# A minibinder on the helix and strands of a DUF1508 protein

Let's begin with the surface our binder covers. The target, a DUF1508 domain-containing protein from Burkholderiaceae, presents a helix lined with aromatic and aliphatic side chains, beside strands and another helical stretch that carry polar and charged groups.

Target sequence: MIRRDFFFIELLIEKLDAGLYEWRAEPRGGGAVLVQGNGESIEDCIRGARSILGASDGVELRYDSYCAGTFTGTEINENPALYATKAGDLARYFKAVEASLD

Starting binder: MFDEIMSYIKNYLRTGDFEKLKSFYENNPIIREMYGMGFDEAKEVFPGLSSKDIEAALLFLAFMKNVLYKGYSEEAIKKALKILLEALKKIKAQ

Predicted complex (target, then binder):
Amino acid sequence: MIRRDFFFIELLIEKLDAGLYEWRAEPRGGGAVLVQGNGESIEDCIRGARSILGASDGVELRYDSYCAGTFTGTEINENPALYATKAGDLARYFKAVEASLD
Amino acid sequence: MFDEIMSYIKNYLRTGDFEKLKSFYENNPIIREMYGMGFDEAKEVFPGLSSKDIEAALLFLAFMKNVLYKGYSEEAIKKALKILLEALKKIKAQ
């Protein structure tokens, strides 16, 4: 935390239907939506958020409410498919946990 | 790093002492520094850590964030961490 002021965001991606995903970028800690859009996949949503990701110093990536981790916007933009896979895998793990509690 | 993370998870699963695992997540200096990092940044900052060490740490961080933020029951936490332990064993075997 010795660097200049950091711009940290949450990128939230939700599946609304087959082939229909919604994303929004919010400041970490809450506040108004900075930018939002739609996509055909998790990866498409990440690519749609390319500009706000590139402007950020850190991103908490969430898919269907599950946290995939915190990354730099640059890392995500360099390999959107990898981070889409990470987000999908984390959601699958925790959905399996929740299903096993029934 | 890898073995240390597995050791804390195994201890929790054996003893039920979640606070020890949570304290490791919150207070271990390397784990704390990785909170905002991805793989490439962590490899650059910690060149002495193997790729497997970093992969394990990042996966551990993601799981702990979900466990702490979603208000899971003790039963759900145990199941999530058992899944994490099996995923870590798979990484180690590669």
């Amino acid at each position: 935390m010795i660097r200049r002021d950091f711009f940290f965001i949450e990128l939230l991606i939700e599946k609304l239907d087959a082939g229909l995903y919604e994303w929004r970028a919010e400041p970490r800690g809450g506040g108004a939506v900075l930018v939002q859009g739609n996509g055909e996949s998790i990866e498409d949503c990440i690519r749609g958020a390319r500009s706000i990701l590139g402007a950020s110093d850190g991103v908490e990536l969430r898919y269907d409410s599950y946290c995939a981790g915190t990354f730099t916007g640059t890392e995500i933009n360099e390999n959107p498919a990898l981070y889409a896979t990470k987000a999908g895998d984390l959601a699958r793990y925790f959905k399996a946990v929740e299903a096993s509690l029934d | 790093m890898f073995d240390e993370i597995m050791s804390y998870i195994k201890n929790y699963l054996r003893t039920g002492d979640f606070e020890k695992l949570k304290s490791f997540y919150e207070n271990n200096p390397i784990i704390r520094e990785m909170y905002g990092m991805g793989f490439d940044e962590a490899k650059e900052v910690f060149p002495g850590l193997s790729s497997k060490d970093i992969e394990a740490a990042l996966l551990f961080l993601a799981f702990m964030k979900n466990v702490l933020y979603k208000g899971y029951s003790e039963e759900a936490i145990k199941k999530a961490l058992k899944i994490l332990l099996e995923a870590l064993k798979k990484i180690k075997a590669q």

All structures and binding effects here come from computation, with nothing measured. Each mutant is built on, and compared with, the best design so far, which we call the template.

## Along the target's last helix

We start with K to R at position 79. This binder lysine lies against target V97 and L101 and hydrogen-bonds to S100. When arginine is introduced, the predicted complex is about as tight. It keeps V97 and one bond to S100, suggesting that the other contacts are dispensable. The template stays.

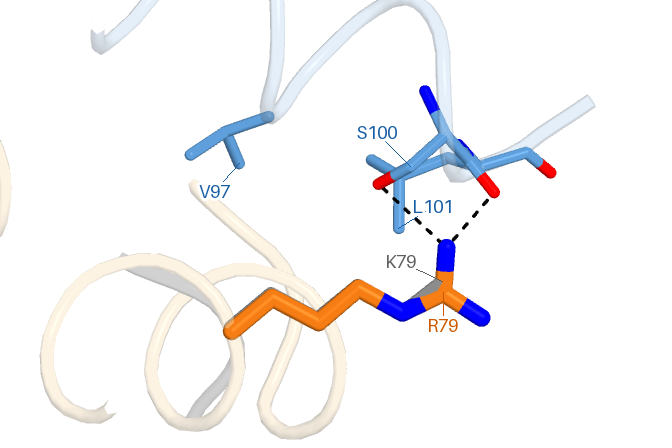
K to R at position 79, old side chain gray and new orange, with target V97, S100 and L101 in blue. These views use one predicted model apiece and draw its polar contacts as dashes; the text follows the consensus of the predictions, so the two can differ.

As for E to D at position 75, where the binder's glutamate rests on target L101, we expect binding about as good as before. The shorter aspartate only grazes L101, so that contact probably contributes little. We keep glutamate.

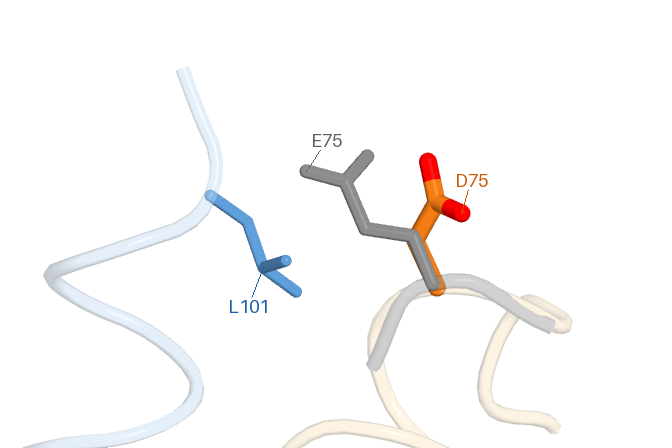
E to D at position 75, beside target L101.

## The strands and the neighboring acidic patch

Next is Y to E at position 69, whose tyrosine just brushes target R62. Predicted affinity is far higher, and this mutant becomes the template. Glutamate forms a salt bridge with R62, despite sitting near target E60. The pairing may help, as may simply trading a bulky ring for a flexible, charged side chain in polar surroundings.

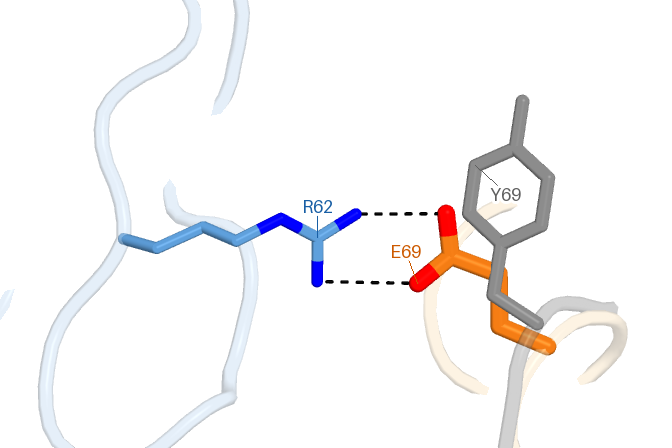
Y to E at position 69, beside target R62.

Now take E to K at position 41, whose backbone hydrogen-bonds to target E75. Where this mutation is made, modelled affinity climbs, and we carry it forward. The bond persists, and binder M37 gains a backbone bond to target T70. A positive charge plausibly suits this acidic neighborhood better.

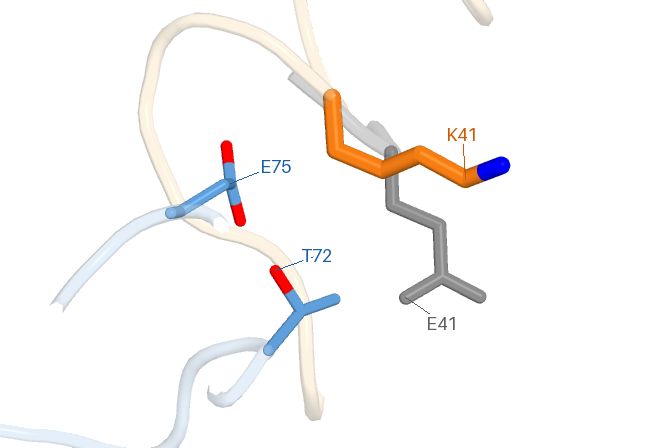
E to K at position 41, with target T72 and E75.

We then pair M to F at position 37 with E to K at position 75. The methionine shares a backbone bond with target T70, and the glutamate touches target L101. This mutant should bind far less avidly than the template. Lysine still reaches L101, while phenylalanine loses the bond and makes only glancing contacts. A disturbed loop may be responsible, but the mutations aren't separated.

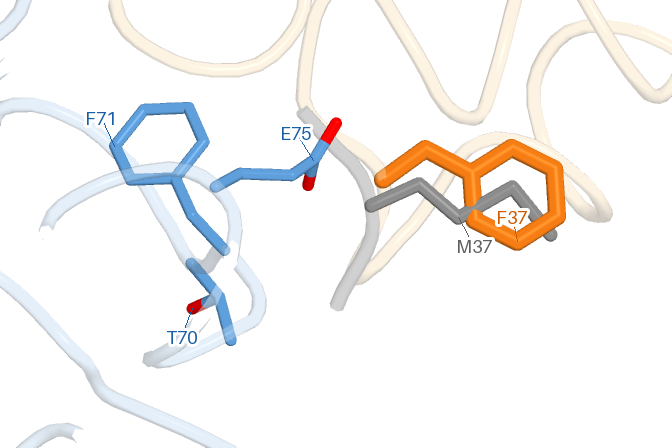
M to F at position 37, with target T70, F71 and E75.

Consider F to Y at position 39 with E to N at position 69. The phenylalanine skims target E75 and Y83, and the glutamate pairs with target R62. Relative to the template, these make a poorer predicted binder. Tyrosine gains a backbone hydrogen bond with Y83, but asparagine finds no lasting partner. Losing the charge may matter, though either mutation could be at fault.

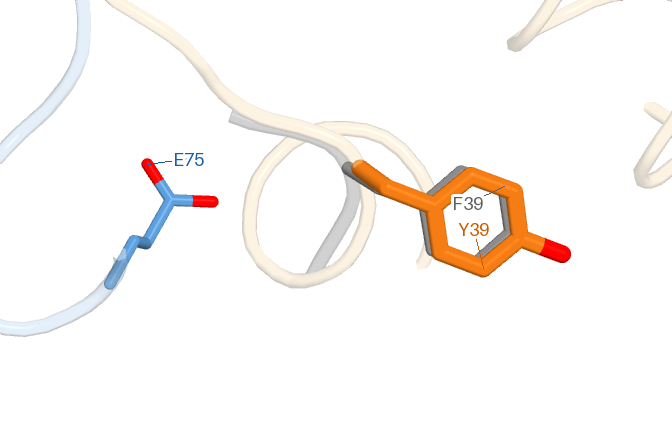
F to Y at position 39, beside target E75.

## The aromatic center

Next comes I to T at position 83, which leans on target Y93. When threonine is introduced, the modelled complex is essentially no tighter or weaker, so isoleucine stays. Threonine still meets Y93, and binder A80 picks up target V97, perhaps making up for the smaller side chain.

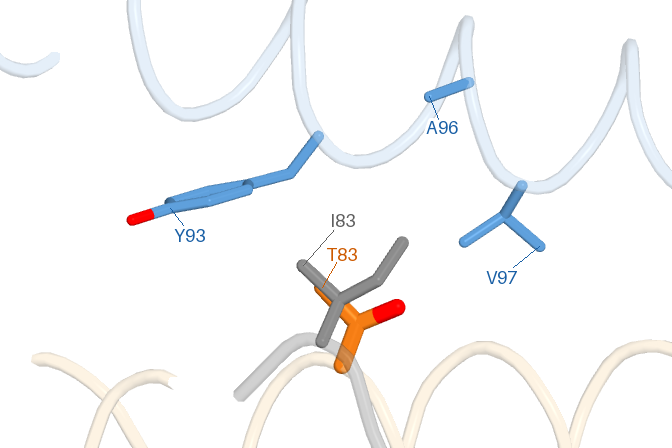
I to T at position 83, with target Y93, A96 and V97.

Binder N66 hydrogen-bonds to the backbone of target C67 and nestles against C67 and F94. As for N to L at position 66, the binder ends up binding far worse in the prediction. No reliable bound arrangement emerges, so we can't read new contacts. Leucine's side chain cannot hydrogen-bond, and probably leaves that backbone without a partner.

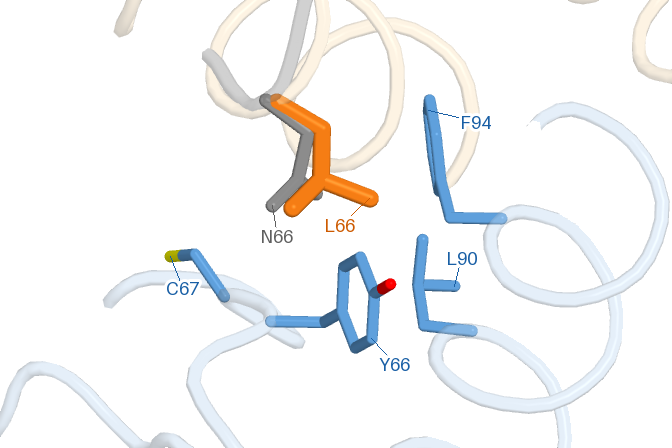
N to L at position 66, overlaid on the template's pose, with target Y66, C67, L90 and F94.

For V to A at position 67, where valine presses on target F94, computed affinity is far lower than the template's. Alanine hardly reaches the ring, which likely leaves a gap in the hydrophobic packing.

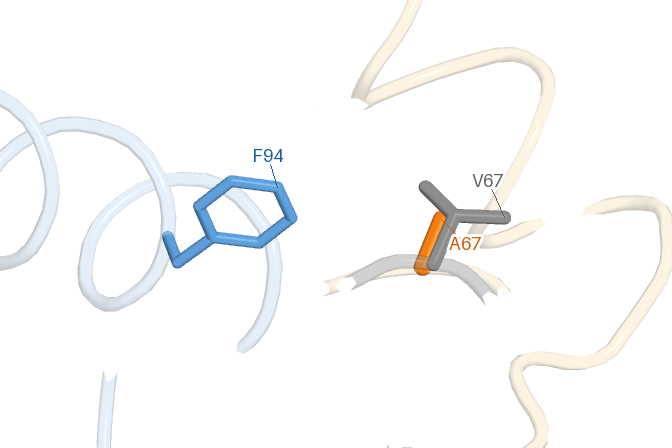
V to A at position 67, beside target F94.

## The strand edge and its surroundings

Now G to F at position 36, where glycine bonds backbone to backbone with target T70 and T72. With this mutation, predicted affinity drops. The ring lies against target F8 and T70, but both bonds disappear. Glycine may allow a loop shape that larger residues resist.

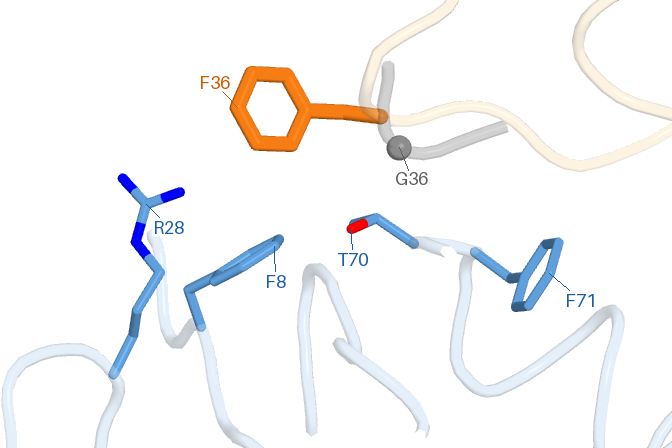
G to F at position 36, with target F8, R28, T70 and F71.

Take G to N at position 38 with E to V at position 75. The glycine's backbone bonds to target E75, while the binder's own E75 touches target L101. This mutant is expected to bind far less avidly. Valine retains L101, and asparagine contacts target F71 and E75, but binder positions 37, 38 and 40 lose their backbone bonds to the target. That points to the loop, without isolating it.

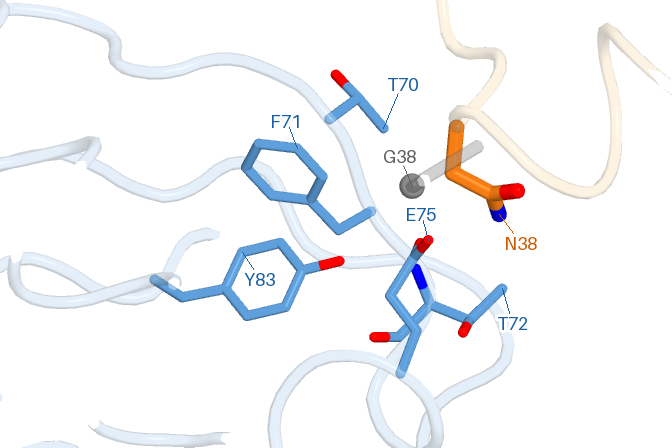
G to N at position 38, with target T70, F71, T72, E75 and Y83.

Next, L to R at position 61 comes with A to L at position 87. L61 has no consistent target contact, and A87 scarcely reaches target Y93. Relative to the template, the pair makes a better predicted binder, and both are carried forward. Arginine hydrogen-bonds to the backbone of target T70, leucine settles onto Y93, and binder Y35 gains contact with target F8. Either longer side chain, or both, could supply the gain.

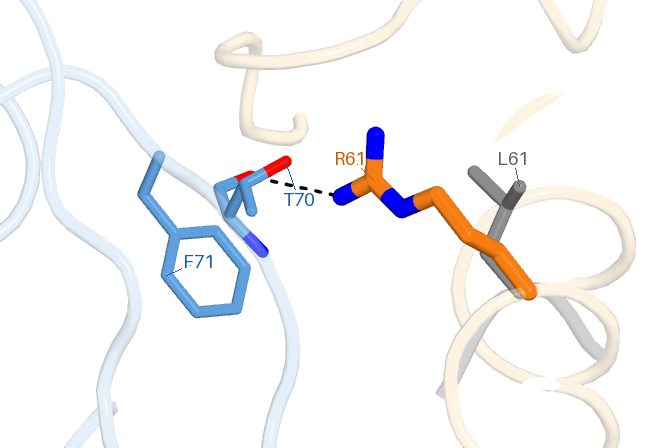
L to R at position 61, with target T70 and F71.

## From the helix tip to the center

We turn to K to T at position 79, where lysine touches target V97, S100 and L101. When threonine is introduced, computed binding is much the same, and we keep lysine. Only the V97 contact survives, again suggesting that the bonds to S100 add little.

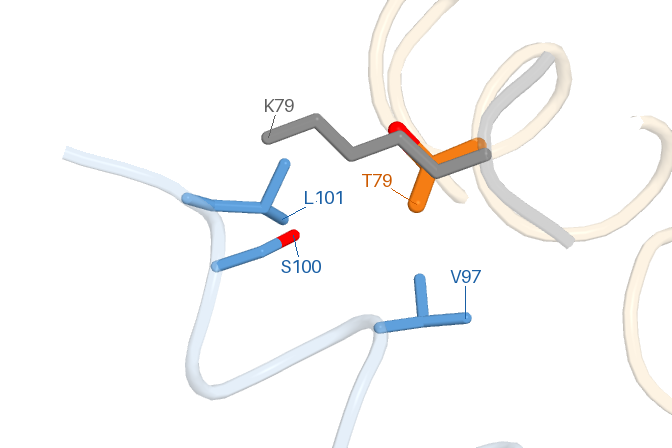
K to T at position 79, with target V97, S100 and L101.

As for V to L at position 67, against target F94, the binder should bind about as well as before. Leucine also covers the ring, so sufficient hydrophobic reach seems more important than exact shape. Valine stays.

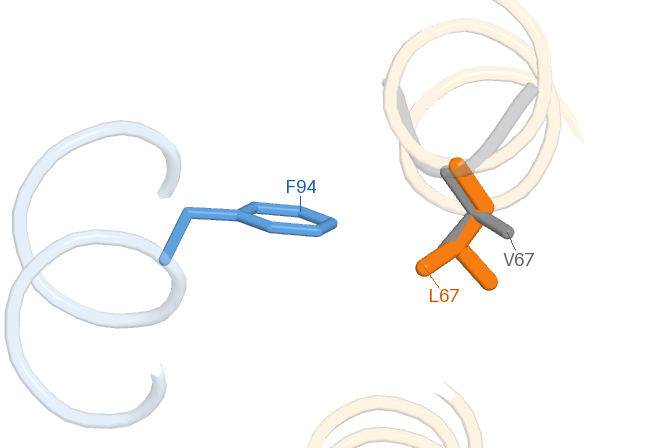
V to L at position 67, beside target F94.

N to L at position 66 now appears on the updated template, replacing the asparagine that contacts target C67 and F94. Predicted affinity is again far lower, with no trustworthy placement of the binder. The missing hydrogen bond to C67 remains the likely cause.

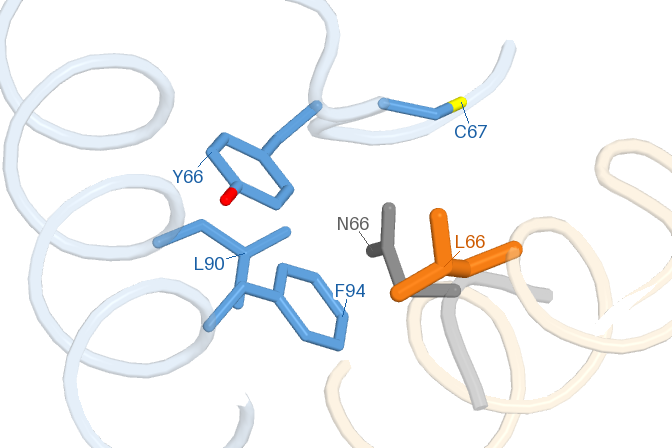
N to L at position 66, with target Y66, C67, L90 and F94.

## The loop and the rim

Here we combine G to S at position 36 with A to S at position 76. Glycine bonds to target T70 and T72, and alanine sits on target L101. Where both mutations are made, modelled affinity falls. Binder S36 keeps T72 and touches target F8 but loses its T70 bond, while binder positions 75, 76 and 79 all let go of L101. Either site could explain the decline.

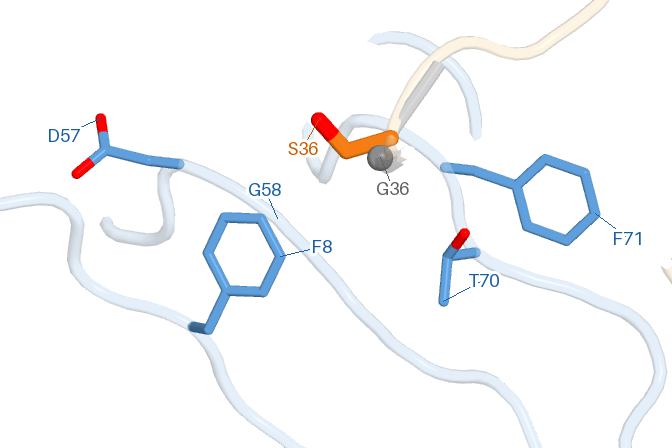
G to S at position 36, with target F8, D57, G58, T70 and F71.

Now Y to W at position 35 joins D to R at position 40. Tyrosine contacts target F8, T70 and R28, and aspartate sits near target E75 and E78, its backbone bonded to E75. This mutant should bind much as the template does, and isn't kept. Tryptophan covers the same residues, and arginine gains a salt bridge to E78. The contacts don't explain why better charge matching brings no gain.

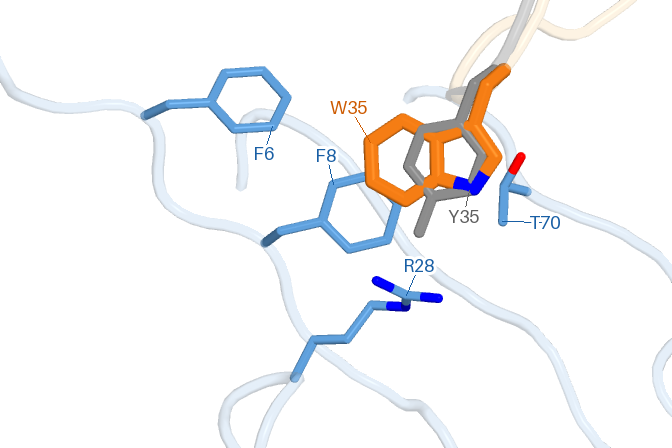
Y to W at position 35, with target F6, F8, R28 and T70.

Consider E to K at position 69 with E to M at position 75, replacing the partners of target R62 and L101. Relative to the template, they make an equivalent predicted binder, and neither is kept. Methionine holds L101, and lysine lies against R62 despite their like charges. Binder K65 gains a salt bridge to target E60, which may compensate. The bridge to R62 therefore looks replaceable.

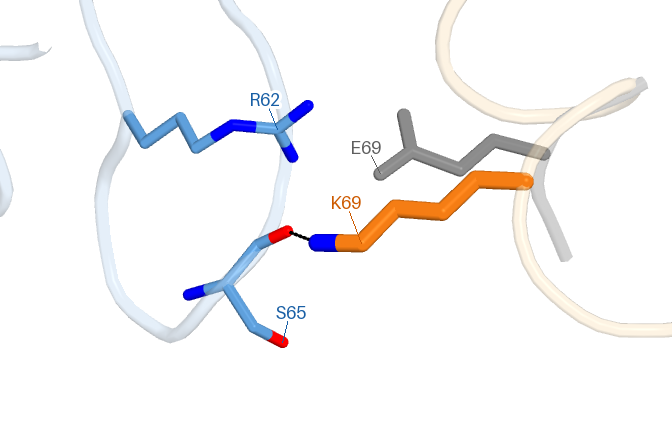
E to K at position 69, with target R62 and S65.

K to E at position 89 changes a residue with no stable target contact. When it is introduced, the predicted complex is about as tight, and lysine stays. Glutamate finds no partner either, probably because this position lies outside the interface.

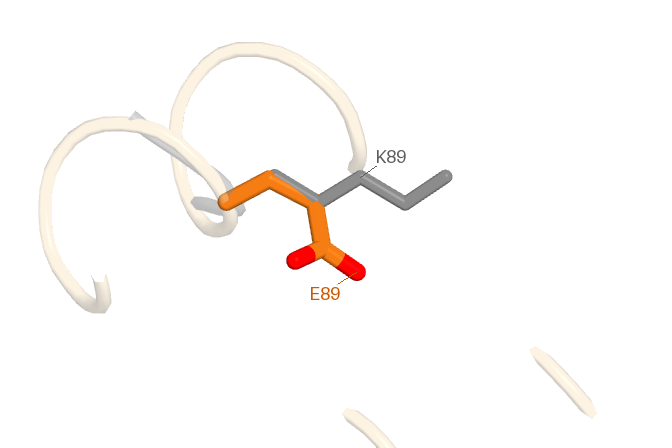
K to E at position 89, with no target residue near enough to draw.

## What this surface wants

The best design carries Y to E at position 69, E to K at position 41, L to R at position 61 and A to L at position 87. It is predicted to bind far better than the start, with a confidently modelled interface.

Final binder: MFDEIMSYIKNYLRTGDFEKLKSFYENNPIIREMYGMGFDKAKEVFPGLSSKDIEAALLFRAFMKNVLEKGYSEEAIKKALKILLELLKKIKAQ

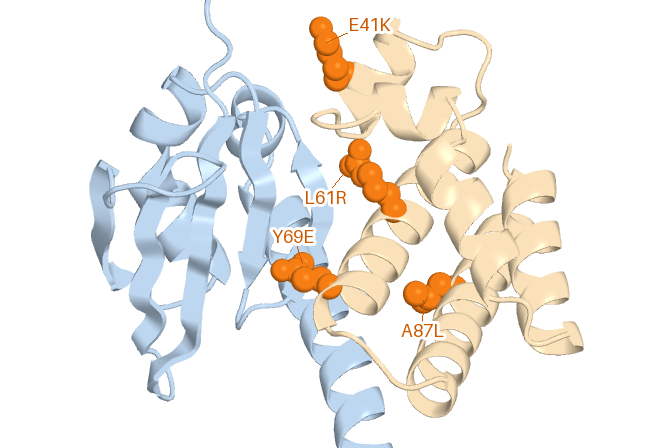
The final complex, target pale blue and binder pale orange, with side chains that differ from the start as orange spheres.

At the center, the predictions favor asparagine at binder position 66, bonded to the backbone of target C67, and valine or leucine at 67, covering target F94. Binder F63, Y72 and A80 also surround that ring, though they go untested. Along the target's T70 to E75 stretch, they favor a loop that bonds through its backbone, with glycine at 36 and probably 38, followed by lysine rather than glutamate at 41.

They also favor a flexible, charged residue at binder position 69, with glutamate best supported, and arginine at 61 together with leucine at 87. Binder positions 75, 79, 83 and 89 tolerate the single mutations tried. What the predictions tell us to avoid is leucine at 66, a side chain too short at 67, tyrosine at 69, and added bulk in the loop from 36 to 38.